Designing a minibinder against a bacterial haloacid dehalogenase

The binder covers a largely polar surface of this haloacid dehalogenase. Helices present acidic and basic side chains around a small nonpolar patch of leucine and proline, while neighbouring loops add serines, histidines and further charges.

Target sequence: MGVKALFFDMFGTILDWRTGVAHSVEKILKPLGYSLDWFEFADEWRSLYGPGMEEVRSGRTPYVSLDAVHRRMLDKVMARFEIRGLPDKVMEDINLSWHRLDVWPDVANALPRLHSKFLLAPVSNANISMIANVVRRNNISFDAVLGADIARDFKPKAIVYQASAEAFALEPEQCMLVSAASHNVDMKGAASAGLKVAAIERPDEHGAGKSSVTPKVPVDMLAKDLNDLANQLGV

Starting binder, 84 residues: DDDDDDDDEELEELAREIMRIFYKFMKEIFKEIVKEAKKETGDDDFDEEDRMEVKEELQMVLQPLEERLENFLEEIIEEARRRR

In silico complex, binder last:
């Protein structure tokens, strides 16, 4: 059975979101006179991700983009940090912090290698416009942007993985999720939807050496980074 | 009127103090749950991804209560304004 497409988780796997969000928020708020733990701000905002997406996954509300989820969660984070009265334009600019993320160092070299043999697509909870901005920012490319916006639902719901495979006219078993080794919910969700799973080590996602590099669920491949994954896949 | 403005600011500051207390409560609950989770898995097996997962699960429980408290305080402030 041959894998024909690689589906990439993005936040933490391809993108250094924690550093990127903290840095972007600092650049906006610090000149306005705020002094915070910028990483604590990023972590707090990220921690509201699940509650924000669950409204959609449960069926309580219609699908909204992750940008909209982030914006609603930002209002709550701001209240918790006692930041009030910022103009809407400033709040929207802060929300674009998720569009200003850098890739991990191995990504730029590895993606063209993988592209020589596989179709490549993000399959993430991020909306297409967010990924488009990140792709342009990092001068990388994919064959399509799939995932939550295509399925109109959020991972780990099976439809997100399955609709993405269908978009490439592939069976789930012909698609491989590439995800950080610590992202057990995503890897389990992909496997349950019929995908193959490759874990890559991202030890620095939550600070230098702070993230596990050992999956807690079965995986088909384990690699140290995307270059190692490319080596193991013969490109 | 200056008296009305002072009363409004006092009520709003009280509401902010109550929310401050609630957020501190959320932080203390988080700390205690993390301590217990570390005991059950061992310190070496509990990483920052696990910590973030605990925090996110706690938000699922406590964020709705936070929102209800905010709404209640806003209603009290609005009712006080109507009575003047």
């Amino acid at each position: 059975m041959g894998v024909k497409a690689l589906f990439f988780d993005m936040f933490g796997t391809i993108l250094d979101w924690r550093t990127g969000v903290a840095h972007s928020v600092e650049k906006i708020l610090k000149p306005l006179g705020y002094s915070l733990d910028w990483f604590e701000f990023a972590d707090e905002w990220r921690s509201l991700y699940g509650p924000g997406m669950e409204e959609v996954r449960s069926g309580r509300t219609p699908y909204v983009s992750l940008d909209a989820v982030h914006r609603r969660m930002l209002d709550k984070v701001m209240a918790r940090f006692e930041i009030r009265g910022l103009p809407d334009k400033v709040m929207e600019d802060i929300n674009l912090s998720w569009h200003r993320l850098d890739v991990w160092p191995d990504v730029a070299n590895a993606l063209p290698r993988l592209h020589s043999k596989f179709l490549l697509a993000p399959v993430s909870n991020a909306n297409i416009s967010m990924i488009a901005n990140v792709v342009r920012r990092n001068n990388i490319s994919f064959d399509a942007v799939l995932g939550a916006d295509i399925a109109r639902d959020f991972k780990p719901k099976a439809i997100v993985y399955q609709a993405s495979a269908e978009a490439f006219a592939l069976e789930p078993e012909q698609c491989m999720l590439v995800s950080a080794a610590s992202h057990n919910v995503d890897m389990k969700g992909a496997a349950s939807a019929g995908l193959k799973v490759a874990a890559i080590e991202r030890p620095d996602e939550h600070g230098a050496g702070k993230s596990s590099v050992t999956p807690k669920v079965p995986v088909d491949m384990l690699a140290k980074d995307l270059n190692d994954l490319a080596n193991q896949l013969g490109v | 009127d200056d008296d009305d403005d002072d009363d409004d600011e006092e009520l709003e500051e009280l509401a902010r103090e109550i929310m401050r207390i609630f957020y501190k409560f959320m932080k203390e609950i988080f700390k205690e749950i993390v301590k217990e989770a570390k005991k059950e898995t061992g310190d070496d097996d509990f990483d920052e991804e696990d910590r973030m997962e605990v925090k996110e699960e706690l938000q699922m429980v406590l964020q709705p209560l936070e929102e209800r408290l905010e709404n209640f305080l806003e209603e009290i402030i609005e009712e006080a304004r109507r009575r003047r």

The binder's second helix makes most of the contacts, helped by the first helix and the connecting loop. All structures and outcomes here come from computation, and none has been measured. Each candidate is made from the running best, initially the starting design.

1. Glu49→Gln/Glu66→His. Binder Glu49 rests against target Ser182, near the like charge of Glu205, and binder Glu66 forms a salt bridge with target Arg80. Think of the pair as a downgrade to predicted binding. Gln49 hydrogen-bonds to target His206, but His66 hardly reaches Arg80. The lost salt bridge may be the cost, though this candidate cannot separate the two mutations.

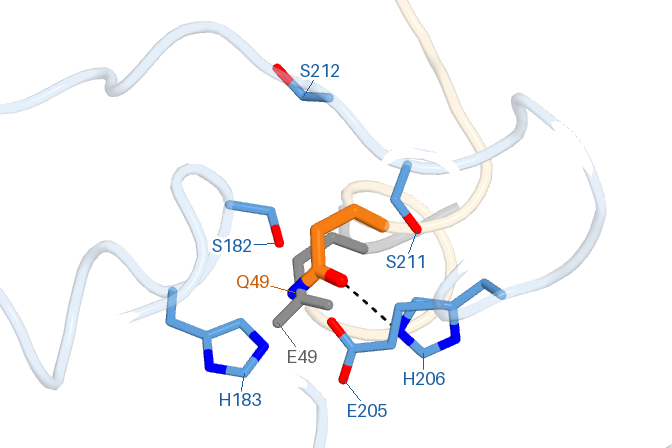
Glu49→Gln near target Ser182, Glu205 and His206, with the old side chain gray, the new one orange and target residues blue. Throughout, dashed lines are the polar contacts of just the one model drawn; a bond that most other predictions lack is treated as absent in the text.

2. Glu56→Tyr. Binder Glu56 pairs with target Arg46 and hydrogen-bonds to the backbone of Gly50. Against the target, this variant is predicted to perform worse than the running best. Tyr56 hydrogen-bonds to Arg46 and lies against target Ser47, losing the salt bridge and the Gly50 contact. The ring may be too bulky to settle where glutamate does.

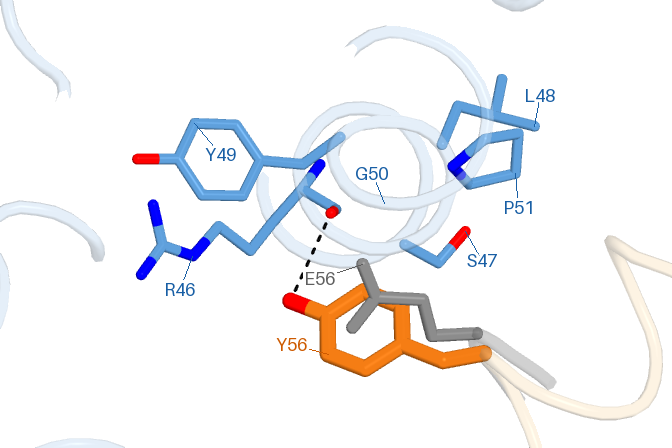
Glu56→Tyr beside target Arg46, Ser47 and Gly50.

3. Gln59→Asp. Binder Gln59 hydrogen-bonds to target Ser47 and Arg80 and touches Leu48 and Pro51. With this mutation, the binder is likely on par with the running best. Asp59 keeps the Ser47 bond and forms a salt bridge with Arg80, which perhaps offsets the shorter side chain's loss of Pro51.

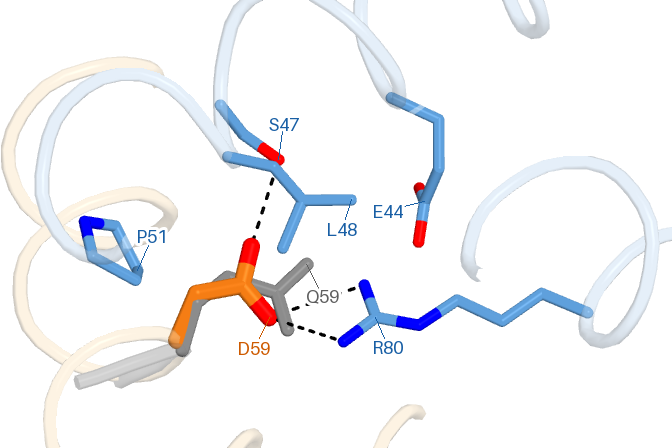
Gln59→Asp among target Ser47, Leu48, Pro51 and Arg80.

4. Glu48→Tyr. Binder Glu48 lies against target His206 and Lys210, with a backbone-to-backbone hydrogen bond to the latter. With tyrosine present, the binder's hold is expected to stay about the same. Tyr48 keeps His206 and trades Lys210 for a hydrogen bond to target Asp43, while binder Glu56 loses its salt bridge. Gains and losses seem to cancel.

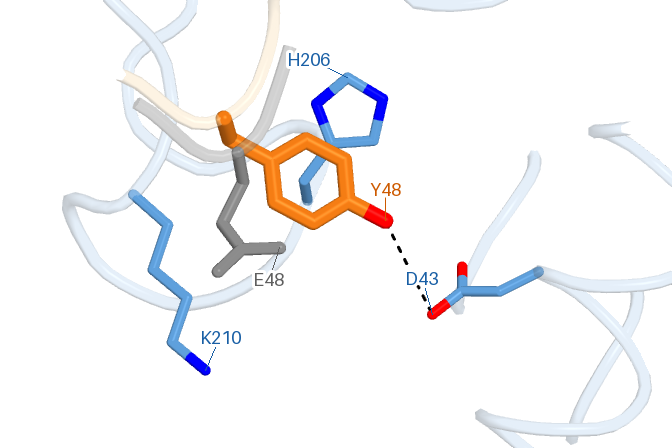
Glu48→Tyr with target Asp43, His206 and Lys210.

5. Tyr23→Glu/Lys55→Gln. Binder Tyr23, on the first helix, sits against target Glu44 and Arg80 and hydrogen-bonds to Glu44. Binder Lys55 forms a salt bridge with that same glutamate. Think of these mutations as a large downgrade to predicted binding. The binder can no longer be placed reliably, so its contacts are unknown. Adding an acid while removing a base near Glu44 plausibly causes repulsion.

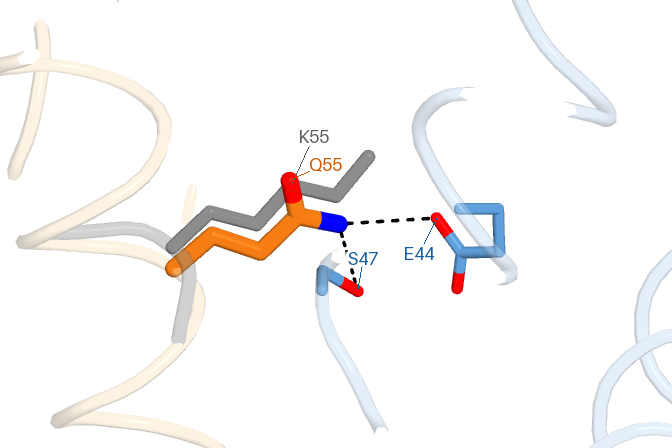
Lys55→Gln with target Glu44 and Ser47.

6. Tyr23→Glu. The ring against target Glu44 and Arg80 is again replaced, but binder Lys55 stays. This variant is predicted to perform far worse than the running best. Once more no dependable arrangement emerges, so this mutation suffices to disrupt the modelled interface. Lost aromatic packing and a negative charge facing Glu44 are both reasonable explanations.

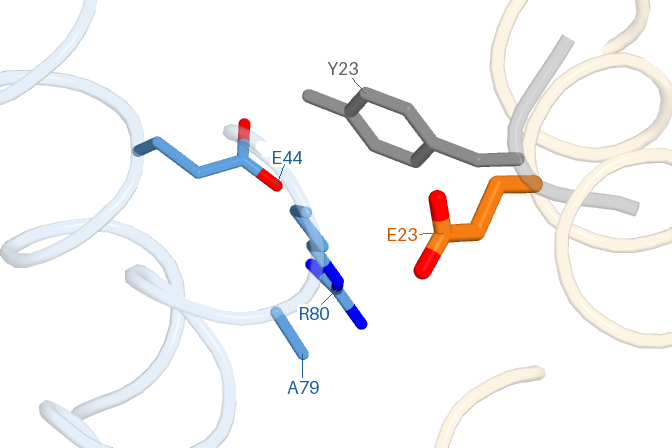
Tyr23→Glu with target Glu44, Ala79 and Arg80.

7. Glu67→Gln. Binder Glu67 forms a salt bridge with target Arg72. The prediction for this binder: likely level with the running best. Gln67 hydrogen-bonds to target Lys76 instead, suggesting that one polar contact can replace another here. The starting design remains the running best.

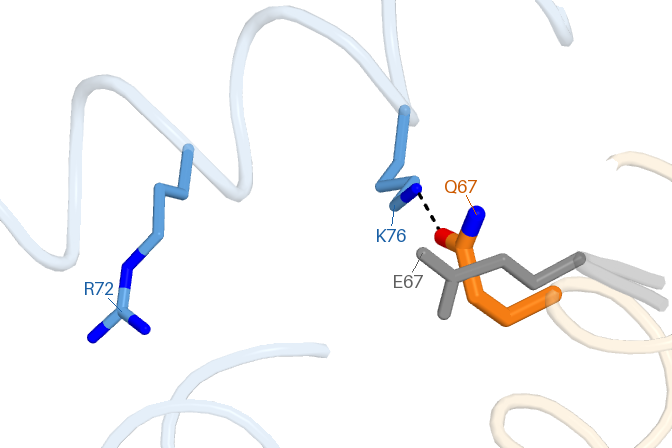
Glu67→Gln near target Arg72 and Lys76.

8. Glu56→Gln/Gln63→Val. Binder Glu56 engages target Arg46 and Gly50, while binder Gln63 touches target Leu48 and Lys76. Provided both mutations are present, the binder's hold is predicted to tighten, and this becomes the running best. Gln56 hydrogen-bonds to the Arg46 backbone and rests on target Ser47. Val63 stays against Lys76, and the binder's Asp45 gains a backbone hydrogen bond with target Lys216. The Arg46 salt bridge thus appears dispensable, and compact valine may suit the edge of the nonpolar patch, but neither mutation can be credited alone.

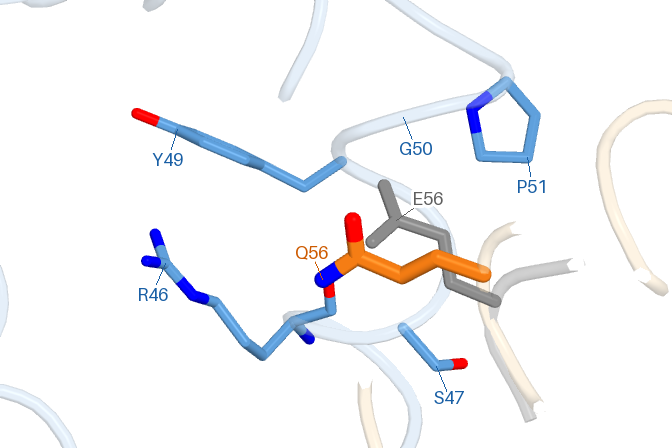
Glu56→Gln beside target Arg46, Ser47 and Gly50.

9. Met26→Ile/Glu48→Pro. Binder Met26 only grazes target Arg80, and binder Glu48 contacts target His206 and Lys210. Think of the pair as neutral for predicted binding; it is not carried forward. Ile26 remains marginal, while Pro48 touches both loop residues without the backbone hydrogen bond. That bond may matter little, or a new salt bridge from binder Lys27 to target Glu40 may compensate.

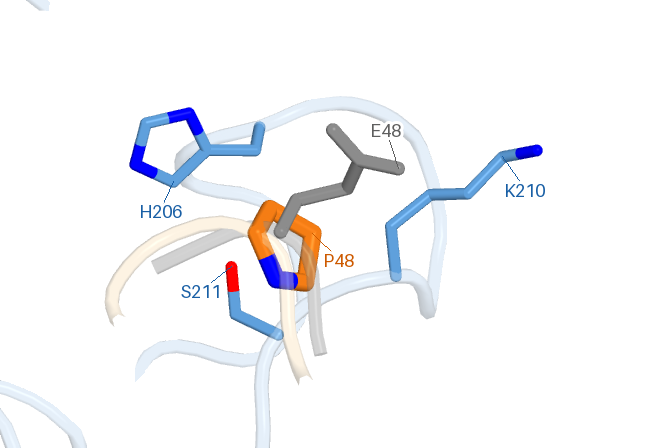
Glu48→Pro with target His206, Lys210 and Ser211.

10. Glu49→Gln. In the running best, binder Glu49 touches target Ser182 and hydrogen-bonds to His206, still close to Glu205. Against the target, this variant is predicted to perform better, and it becomes the running best. Gln49 keeps both contacts and adds target His183. The amide probably relieves repulsion from Glu205 while preserving hydrogen bonding. This points to Glu66→His as the liability in candidate 1, although the two backgrounds differ.

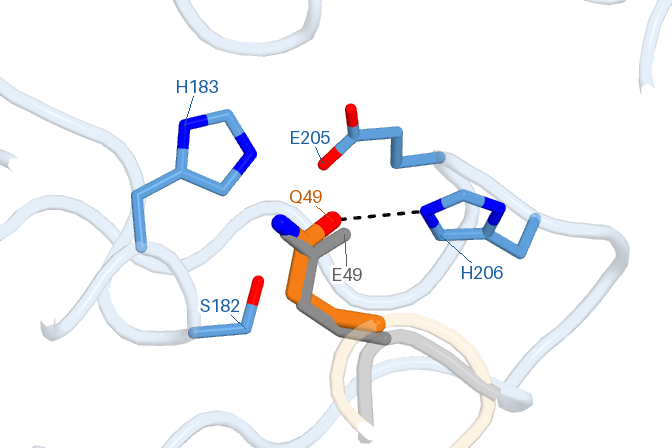
Glu49→Gln among target Ser182, His183, Glu205 and His206.

11. Lys55→Tyr/Arg84→Ala. Binder Lys55 pairs with target Glu44 and touches Ser47, whereas the binder's terminal Arg84 has no lasting contact. With these mutations, predicted binding is on par with the running best, which is retained. Tyr55 lies against both target residues and hydrogen-bonds to Glu44, apparently replacing the salt bridge. Binder Lys27 also pairs with Glu44, and Ala84 stays unengaged.

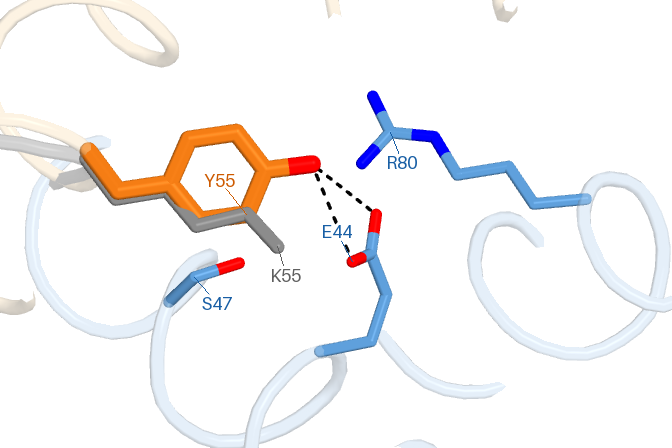
Lys55→Tyr with target Glu44, Ser47 and Arg80.

12. Met52→Lys. Binder Met52 nestles among target Asp43, Arg46, Ser47 and His206. With lysine present, the binder's hold is predicted to loosen greatly. Lys52 gains a salt bridge with Asp43, but loses packing against the target helix and approaches the positive charge of target Arg18. One ion pair probably cannot repay the lost packing and the repulsion.

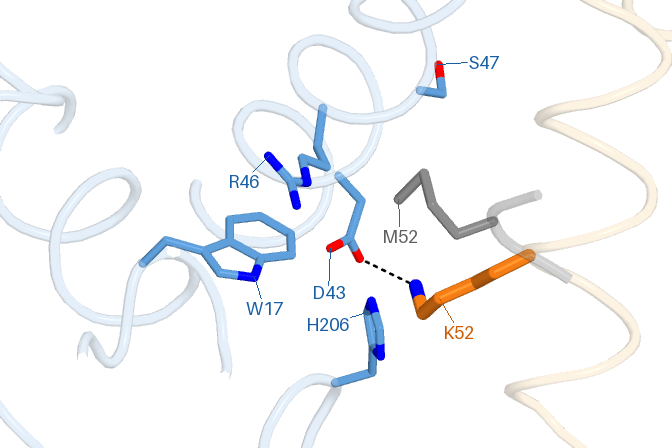
Met52→Lys among target Trp17, Asp43, Arg46, Ser47 and His206.

13. Tyr23→Trp/Asp47→Asn. Binder Tyr23 now rests on target Ala79 and Arg80. Asp47, in the binder's loop, touches target Ser211 and Ser212 and hydrogen-bonds to the latter's backbone. Think of this pair as leaving predicted binding about unchanged; it is not kept. Trp23 lies against target Glu44 and Arg80, and Asn47 shifts to target Lys210. Another aromatic ring seems able to do tyrosine's job.

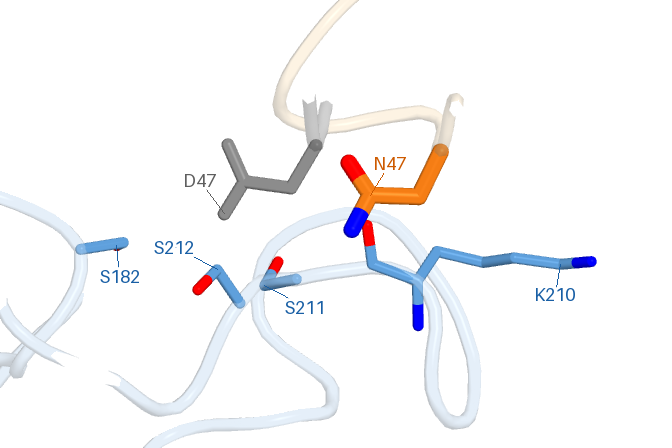
Asp47→Asn near target Lys210, Ser211 and Ser212.

14. Met60→Leu. Binder Met60 covers target Gly50, Pro51 and Glu54. This variant is predicted to perform on par with the running best, so methionine stays. Leu60 covers the same three residues, suggesting that either medium-sized nonpolar side chain serves.

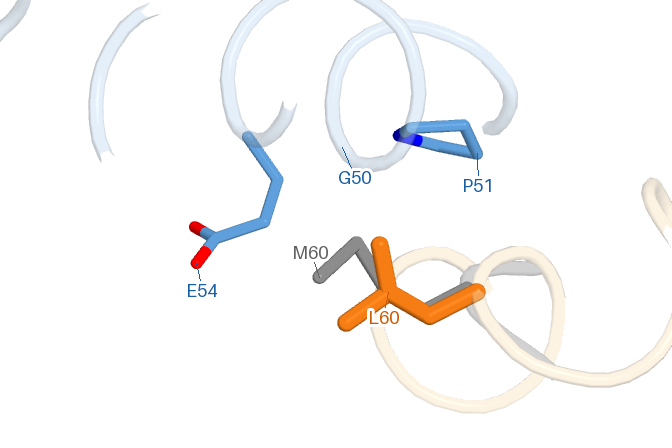
Met60→Leu against target Gly50, Pro51 and Glu54.

15. Asp47→Ser/Glu66→Gln. Binder Asp47 contacts target Ser211 and Ser212, and binder Glu66 pairs with target Arg80. The prediction: likely a poorer binder than the running best. Ser47 merely brushes target Lys210, and Gln66 reduces the salt bridge to a hydrogen bond. Either could be responsible, but position 47 also loses its serine contacts in candidate 13 without a net cost, which casts suspicion on position 66.

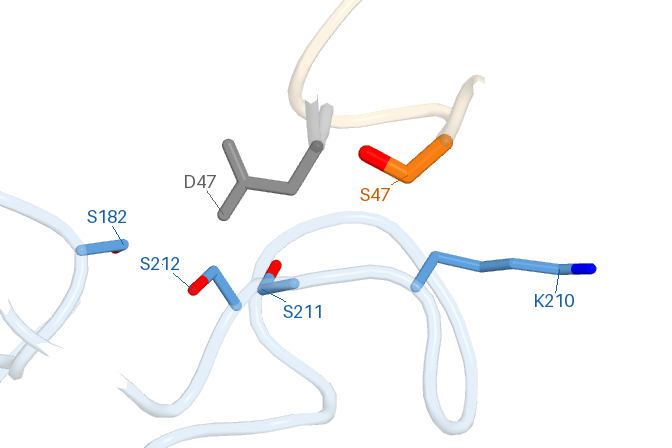
Asp47→Ser near target Lys210, Ser211 and Ser212.

The overall best is candidate 10, carrying Glu49→Gln/Glu56→Gln/Gln63→Val. It is predicted to bind far better than the start, and its interface is modelled with confidence.

Final sequence: DDDDDDDDEELEELAREIMRIFYKFMKEIFKEIVKEAKKETGDDDFDEQDRMEVKQELQMVLVPLEERLENFLEEIIEEARRRR

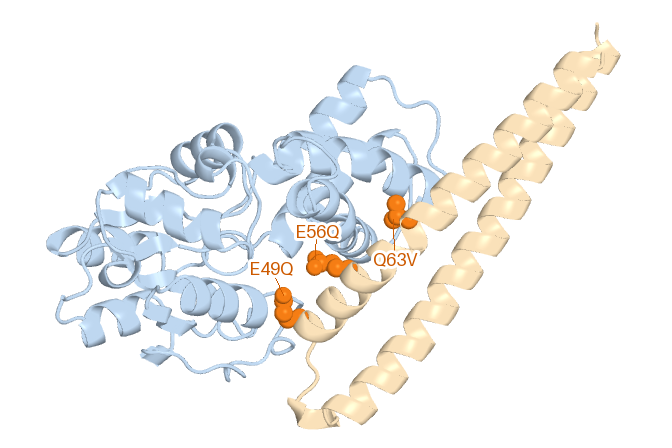
The final complex, with the target pale blue, the binder pale orange and the side chains that differ from the start as orange spheres.

The predictions favor an interface built on an aromatic ring at binder position 23, against target Arg80, and methionine at binder position 52, between the target's helix and His206. Glutamate at 23 and lysine at 52 are the clearest things to avoid. They also favor neutral glutamine at binder position 49, near target Glu205, and glutamine at 56 together with valine at 63, whereas tyrosine at 56 fares poorly. Binder Glu66 appears worth keeping opposite target Arg80, though it is never changed alone. Binder positions 48, 55, 59, 60 and 67 are more forgiving, accepting substitutes that preserve their packing or supply another polar contact.